Interviewer: We start from a 63-residue helical minibinder against a viral A-type inclusion protein from the Bacteroidota/Chlorobiota group.

The target is: MKYSFLALSILLLACEVKHENHKDHTGSEQNSPNKALYEEVMKVHDEVMPLHHQLAKYRDSLVLELKNPALQKDTARLNKLTLVHKDLDYAYKAMDMWMRNFDADFEKKPDAEQKEYLEKEKQTINKVSEKMKASLEAAKNRKK

The starting design is: ESERITTLYSLYFQVAQKYPGEGKLLRKLFRKIKKVEKAYKKDPEGVIKEEEELEEEQKKLLQ

This is the structural model for those sequences.
Amino acid sequence: MKYSFLALSILLLACEVKHENHKDHTGSEQNSPNKALYEEVMKVHDEVMPLHHQLAKYRDSLVLELKNPALQKDTARLNKLTLVHKDLDYAYKAMDMWMRNFDADFEKKPDAEQKEYLEKEKQTINKVSEKMKASLEAAKNRKK
Amino acid sequence: ESERITTLYSLYFQVAQKYPGEGKLLRKLFRKIKKVEKAYKKDPEGVIKEEEELEEEQKKLLQ
């Protein structure tokens, strides 16, 4: 039962997506420089997406830790864990927001505007990536 | 409805956790979500089947 799902998913539509991009753009040469920049942006996104689910798991664990009545007696630890939780939540929402705001129709822009858009999004996703990594590291080290 | 779109993103993030080295898969799913999201803004009732199919595709990957 579990083994058949991967084969079915692989057979559907991978070539169709590639051909749709080529068919819609008679000037594929005009998109070559921006294709590399697009790949740079998506490489960052793909690299950090595994951390997104981990951020949620640590955030949820910290919600439980912050409910402990004994913690309310330790102001320094309470403040530290509250900041770690806040940073995890911020980083989680920042990636969600980046993905929701990403303009999938950027390819319809002239080449110069595509480049400008992708360079802006590269800067934004790099900042999101840094926040995700830093908040996750703080969460993992919160007992130190 | 934004809750159905939120579900598609939530499943996507779980797929990304399970398949961290599968960049092509993750990009394909991201593009499909953006396509459904755009269609939802135009006609929320007209995309229910597309939403369900993409949800099912992601759930199969998580099994």

How does it sit?

Designer: Its first two helices form the interface. On the first, Y9, Y12, F13 and A16 cover a patch around the target's M49 and M99. On the second, F30 nestles among the target's M42, W98, M99 and F102, R27 forms salt bridges with its E39 and D46, and K34 hydrogen-bonds to its backbone. These structures and all the outcomes come from computation, with nothing measured experimentally.

Interviewer: Any binding benefit from the first candidate, F30->Y + E37->D?

Designer: None, it's a predicted liability. Tyrosine gains a hydrogen bond to the target's M99 backbone but loses contact with M42, W98 and F102. Its hydroxyl may suit that greasy pocket poorly, though the mutations aren't separated. Either acid at 37 only grazes the target's R100.

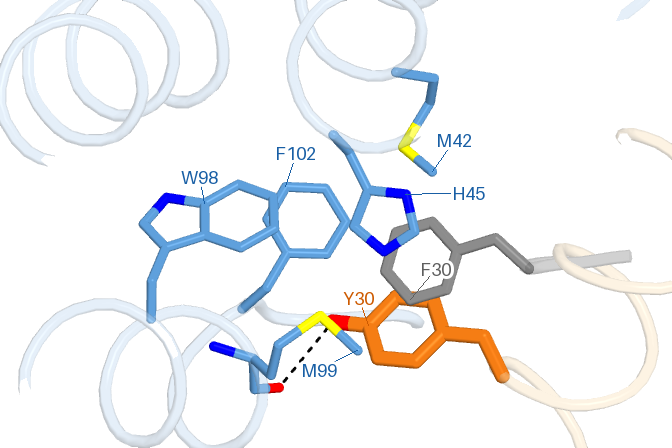
F30->Y near the target's M42, W98, M99 and F102, with the old side chain gray, the new one orange and target residues blue. In every panel, a dashed line is a polar contact in that particular model; only those that persist from model to model count as bonds in the text.

Interviewer: Say what T6->E does to the interaction with the target.

Designer: Nothing notable; the modelled interaction holds. Threonine hardly reaches the target's R100, while glutamate forms a salt bridge with it as the pose shifts. A new charge pair needn't bring a net gain.

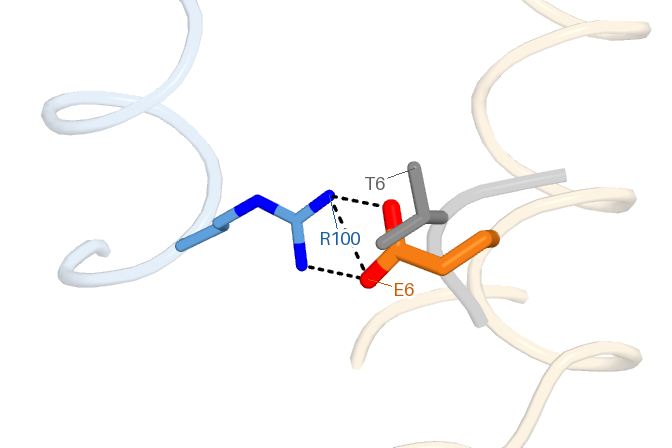
T6->E beside the target's R100.

Interviewer: Briefly: Q14->R + F30->T and binding?

Designer: They impair predicted binding severely, leaving no reliable pose. Q14 has no stable target contact, whereas F30 touches four hydrophobic residues. Small, polar threonine probably can't replace that ring, but arginine may share the blame.

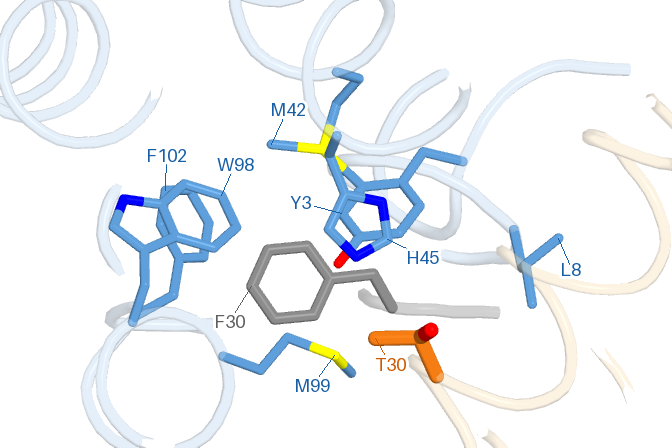
F30->T with the target's M42, W98, M99 and F102.

Interviewer: Any benefit from T6->D + P20->A?

Designer: Yes, a predicted benefit, and this becomes the best design so far. Aspartate makes a salt bridge with the target's R100, and alanine keeps proline's contact with its P50. In the shifted pose, the binder's Y12 now hydrogen-bonds to the target's H45, and R27 lies against the target's D46. Neither mutation can claim the credit alone.

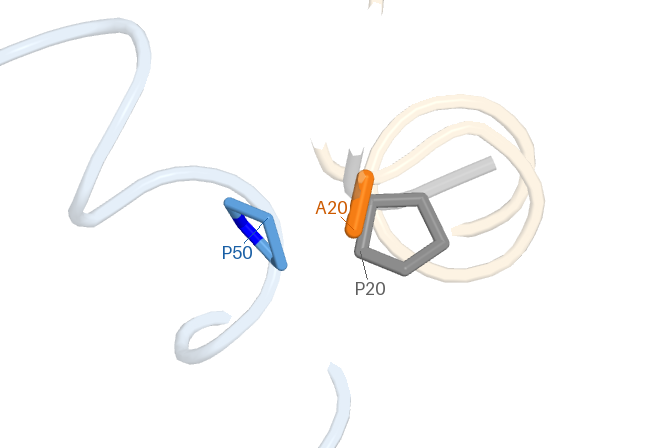
P20->A next to the target's P50.

Interviewer: What does R27->Y do to the interaction?

Designer: It loosens the predicted interaction sharply. Tyrosine rests against the target's Y38 and M42, but the salt bridges to E39 and D46 vanish, as does the binder's Y12 hydrogen bond. That acidic patch seems to want a positive partner.

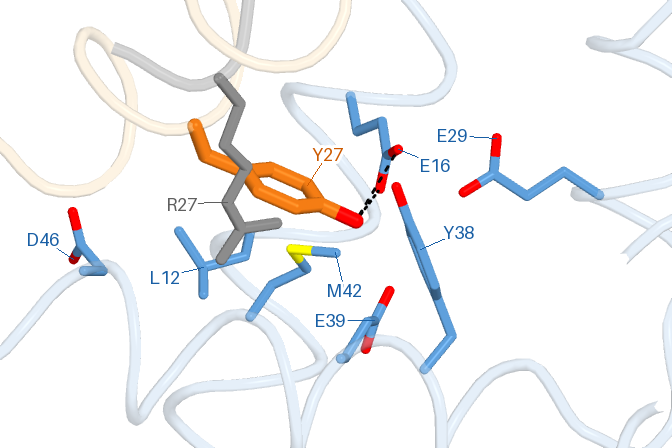
R27->Y among the target's Y38, E39, M42 and D46.

Interviewer: And R27->I, in brief?

Designer: It greatly impairs predicted binding. Isoleucine also touches the target's Y38 and M42, and the same salt bridges and hydrogen bond go. Hydrophobic contact apparently can't replace the charge.

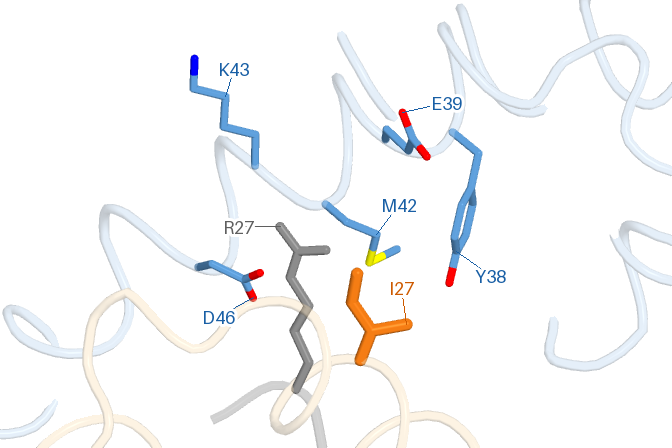
R27->I facing the target's Y38, E39, M42 and D46.

Interviewer: Does binding gain from A16->L + E53->A?

Designer: No, the pair is a computed liability. Leucine keeps alanine's contact with the target's M49 and adds H52, while the binder's position 53 stays off the interface. The pose moves: the binder's Q17 and L26 gain contacts, but Y12 and F13 leave the target's M49, and Y12 loses its hydrogen bond. Leucine may crowd its neighbours, though it isn't tried alone.

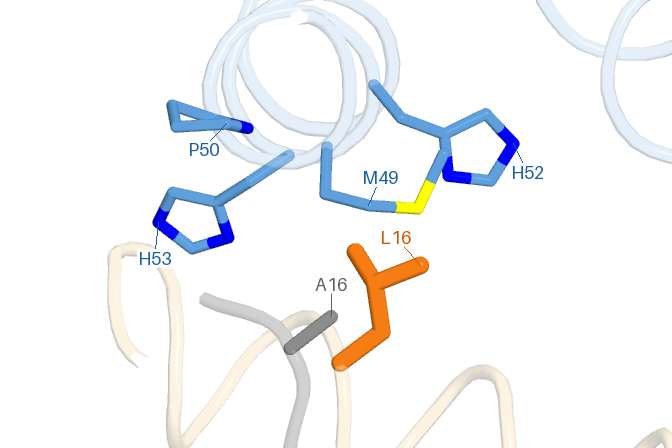
A16->L near the target's M49, H52 and H53.

Interviewer: Say what A20->I does to the interaction.

Designer: It loosens it in the prediction. Alanine sits against the target's P50, yet the larger isoleucine only brushes it in a shifted pose, even as the binder's K34 gains contact with the target's F102. A bulky, branched side chain may fit this loop poorly.

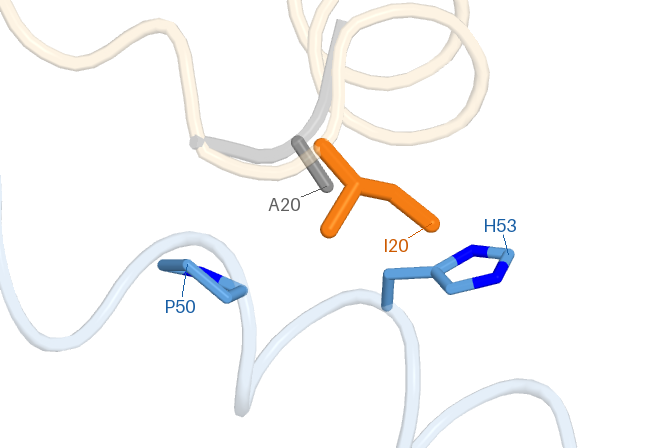
A20->I by the target's P50 and H53, with the old binder laid onto the new pose.

Interviewer: Briefly: K34->W + E57->F?

Designer: Predicted binding suffers badly, with no dependable placement of the binder. Tryptophan can't reproduce lysine's hydrogen bonds to the backbone of the target's M99, R100 and F102. E57 has no lasting target contact, but replacing it could disturb the binder itself, so the cause stays open.

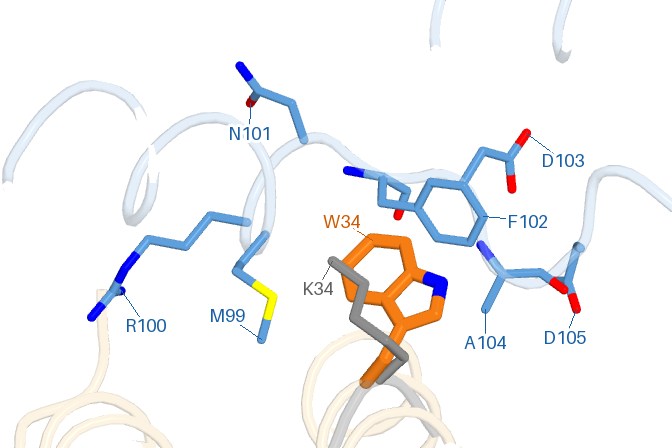
K34->W near the target's M99, R100 and F102, with the variant laid onto the earlier design's pose.

Interviewer: Any binding benefit from K28->R?

Designer: No predicted benefit, no harm. The pose shifts, but neither side chain engages the target steadily, and the charge is unchanged.

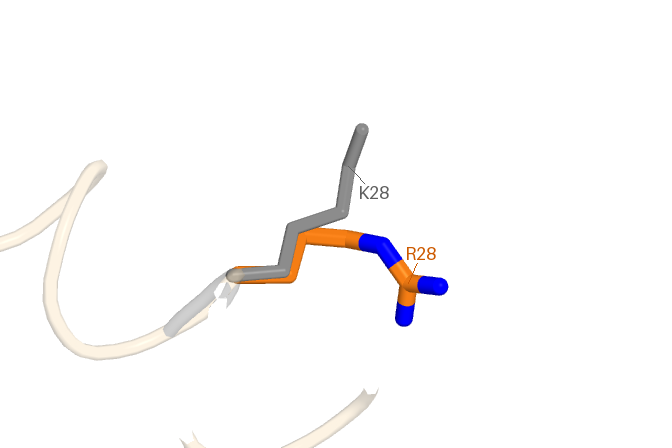
K28->R, with the old binder laid onto the new pose and no target residue close enough to draw.

Interviewer: What does F30->Y + K38->N do to the interaction?

Designer: It loosens the modelled interaction. Tyrosine touches the target's M42, H45 and M99 and bonds to the M99 backbone, but again loses W98 and F102. Asparagine gives up lysine's salt bridge to the target's D105, while also removing a like charge near its K108. Either mutation could be responsible.

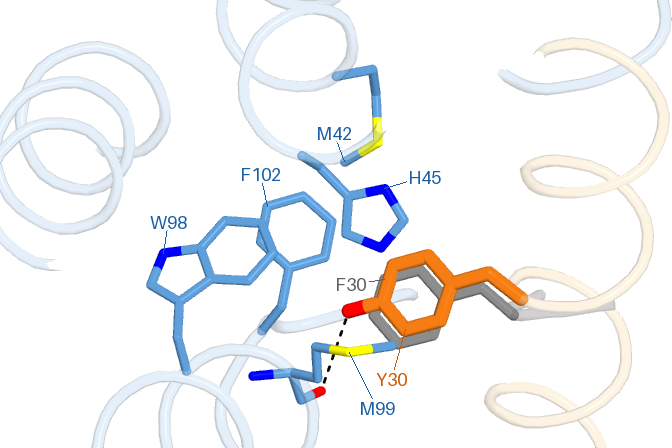
F30->Y with the target's M42, H45, W98, M99 and F102.

Interviewer: In short, Y12->L and binding?

Designer: It improves predicted binding greatly, making this the best design so far. Leucine keeps contact with the target's M49 but gives up M99 and the hydrogen bond to H45. The pose shifts, and the binder's Q17 hydrogen-bonds to the target's H53. Those contacts don't explain so large a gain; perhaps the smaller side chain lets the helix settle better.

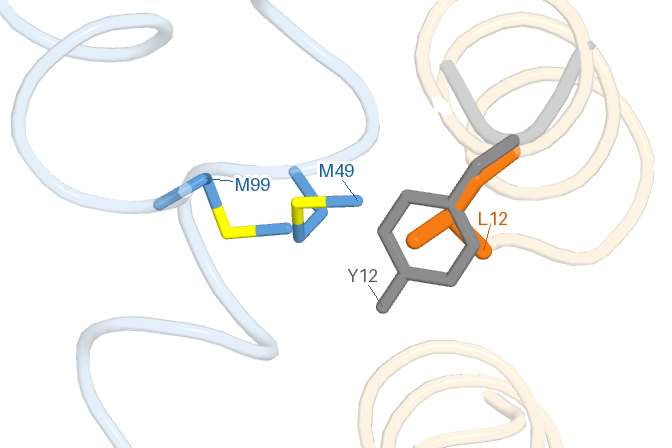
Y12->L beside the target's M49 and M99, with the old binder laid onto the new pose.

Interviewer: Any benefit from R27->E?

Designer: None, it's expected to be a liability. Glutamate hydrogen-bonds to the target's Y38 and touches M42, but loses both salt bridges and puts a negative charge near D46. All three replacements at 27 point to the value of arginine's charge.

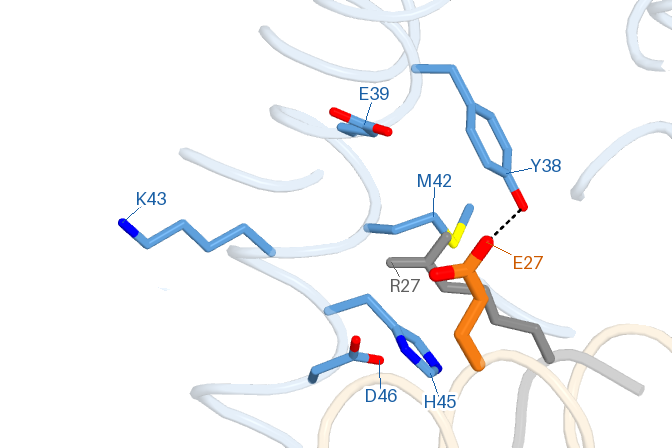
R27->E near the target's Y38, E39, M42 and D46.

Interviewer: Say what R31->S + E50->P does to the interaction.

Designer: It loosens the predicted interaction drastically, and no trustworthy pose emerges. Neither binder residue holds a steady target contact in the best design so far, so contacts offer no explanation. Proline may break the third helix, though serine's part is unknown.

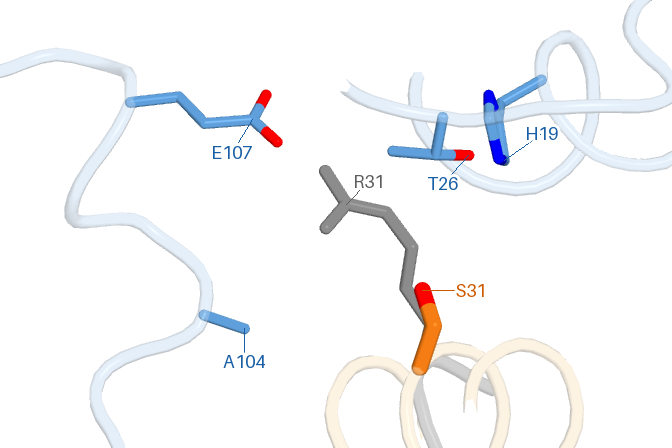
R31->S with the target's A104 and E107, the variant laid onto the earlier design's pose.

Interviewer: Briefly: K34->Y and binding?

Designer: Essentially no predicted effect, so lysine stays. Tyrosine trades lysine's bonds to the target's backbone for hydrogen bonds with D103 and D105, and lies along that loop, while the binder's K38 loses some contact with D105. One polar network seems to substitute for another.

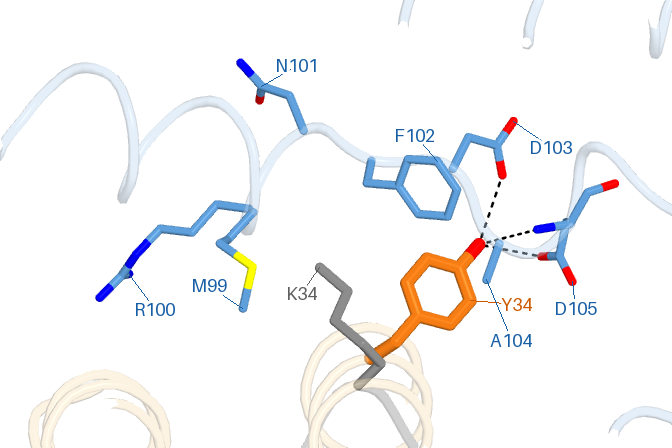
K34->Y along the target's M99 to D105.

Interviewer: Any binding benefit from F13->Y?

Designer: Yes, a predicted benefit, so it's carried forward. The ring keeps its contacts with the target's M49, H52 and M99 and adds a hydrogen bond to D96, although the binder's Q17 loses its hydrogen bond as the pose shifts. The hydroxyl probably helps because it finds an acidic partner without costing hydrophobic contact.

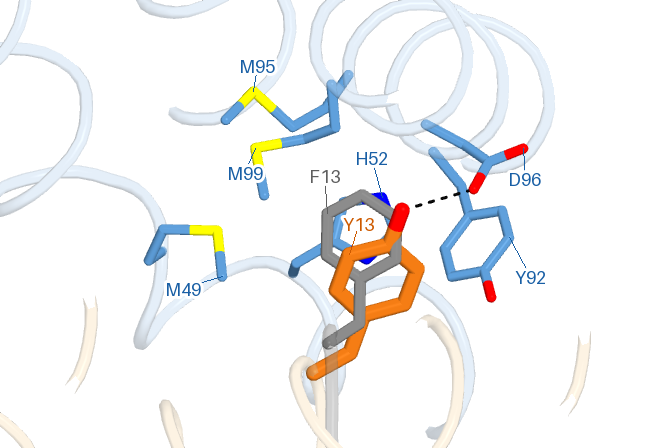
F13->Y among the target's M49, H52, D96 and M99.

Interviewer: Which design comes out best overall?

Designer: That one, carrying T6->D, Y12->L, F13->Y and P20->A. It is predicted to bind far better than the start, with a confidently modelled interface.

Its sequence is: ESERIDTLYSLLYQVAQKYAGEGKLLRKLFRKIKKVEKAYKKDPEGVIKEEEELEEEQKKLLQ

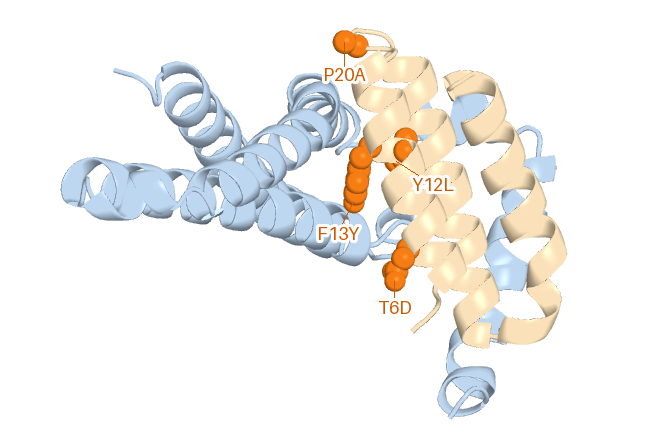
The final complex, with the target pale blue, the binder pale orange and side chains that differ from the start as orange spheres.

Interviewer: So what does this target want from a binder?

Designer: The predictions favor a hydrophobic centre over the target's M49 and M99, built from the binder's Y9, a compact leucine at 12, tyrosine at 13 reaching the target's D96, and probably phenylalanine at 30. Small residues seem to suit 16 and 20.

Around that centre, they favor arginine at 27 against the target's E39 and D46, and a hydrogen-bonding side chain, lysine or tyrosine, at 34. The binder's D6 and K38 pair with the target's R100 and D105, though neither is shown to help by itself.

The clearest things to avoid are losing the positive charge at 27 and putting isoleucine at 20. On evidence from paired mutations only, the predictions also discourage polar replacements at 30, extra bulk at 16 and proline within the third helix.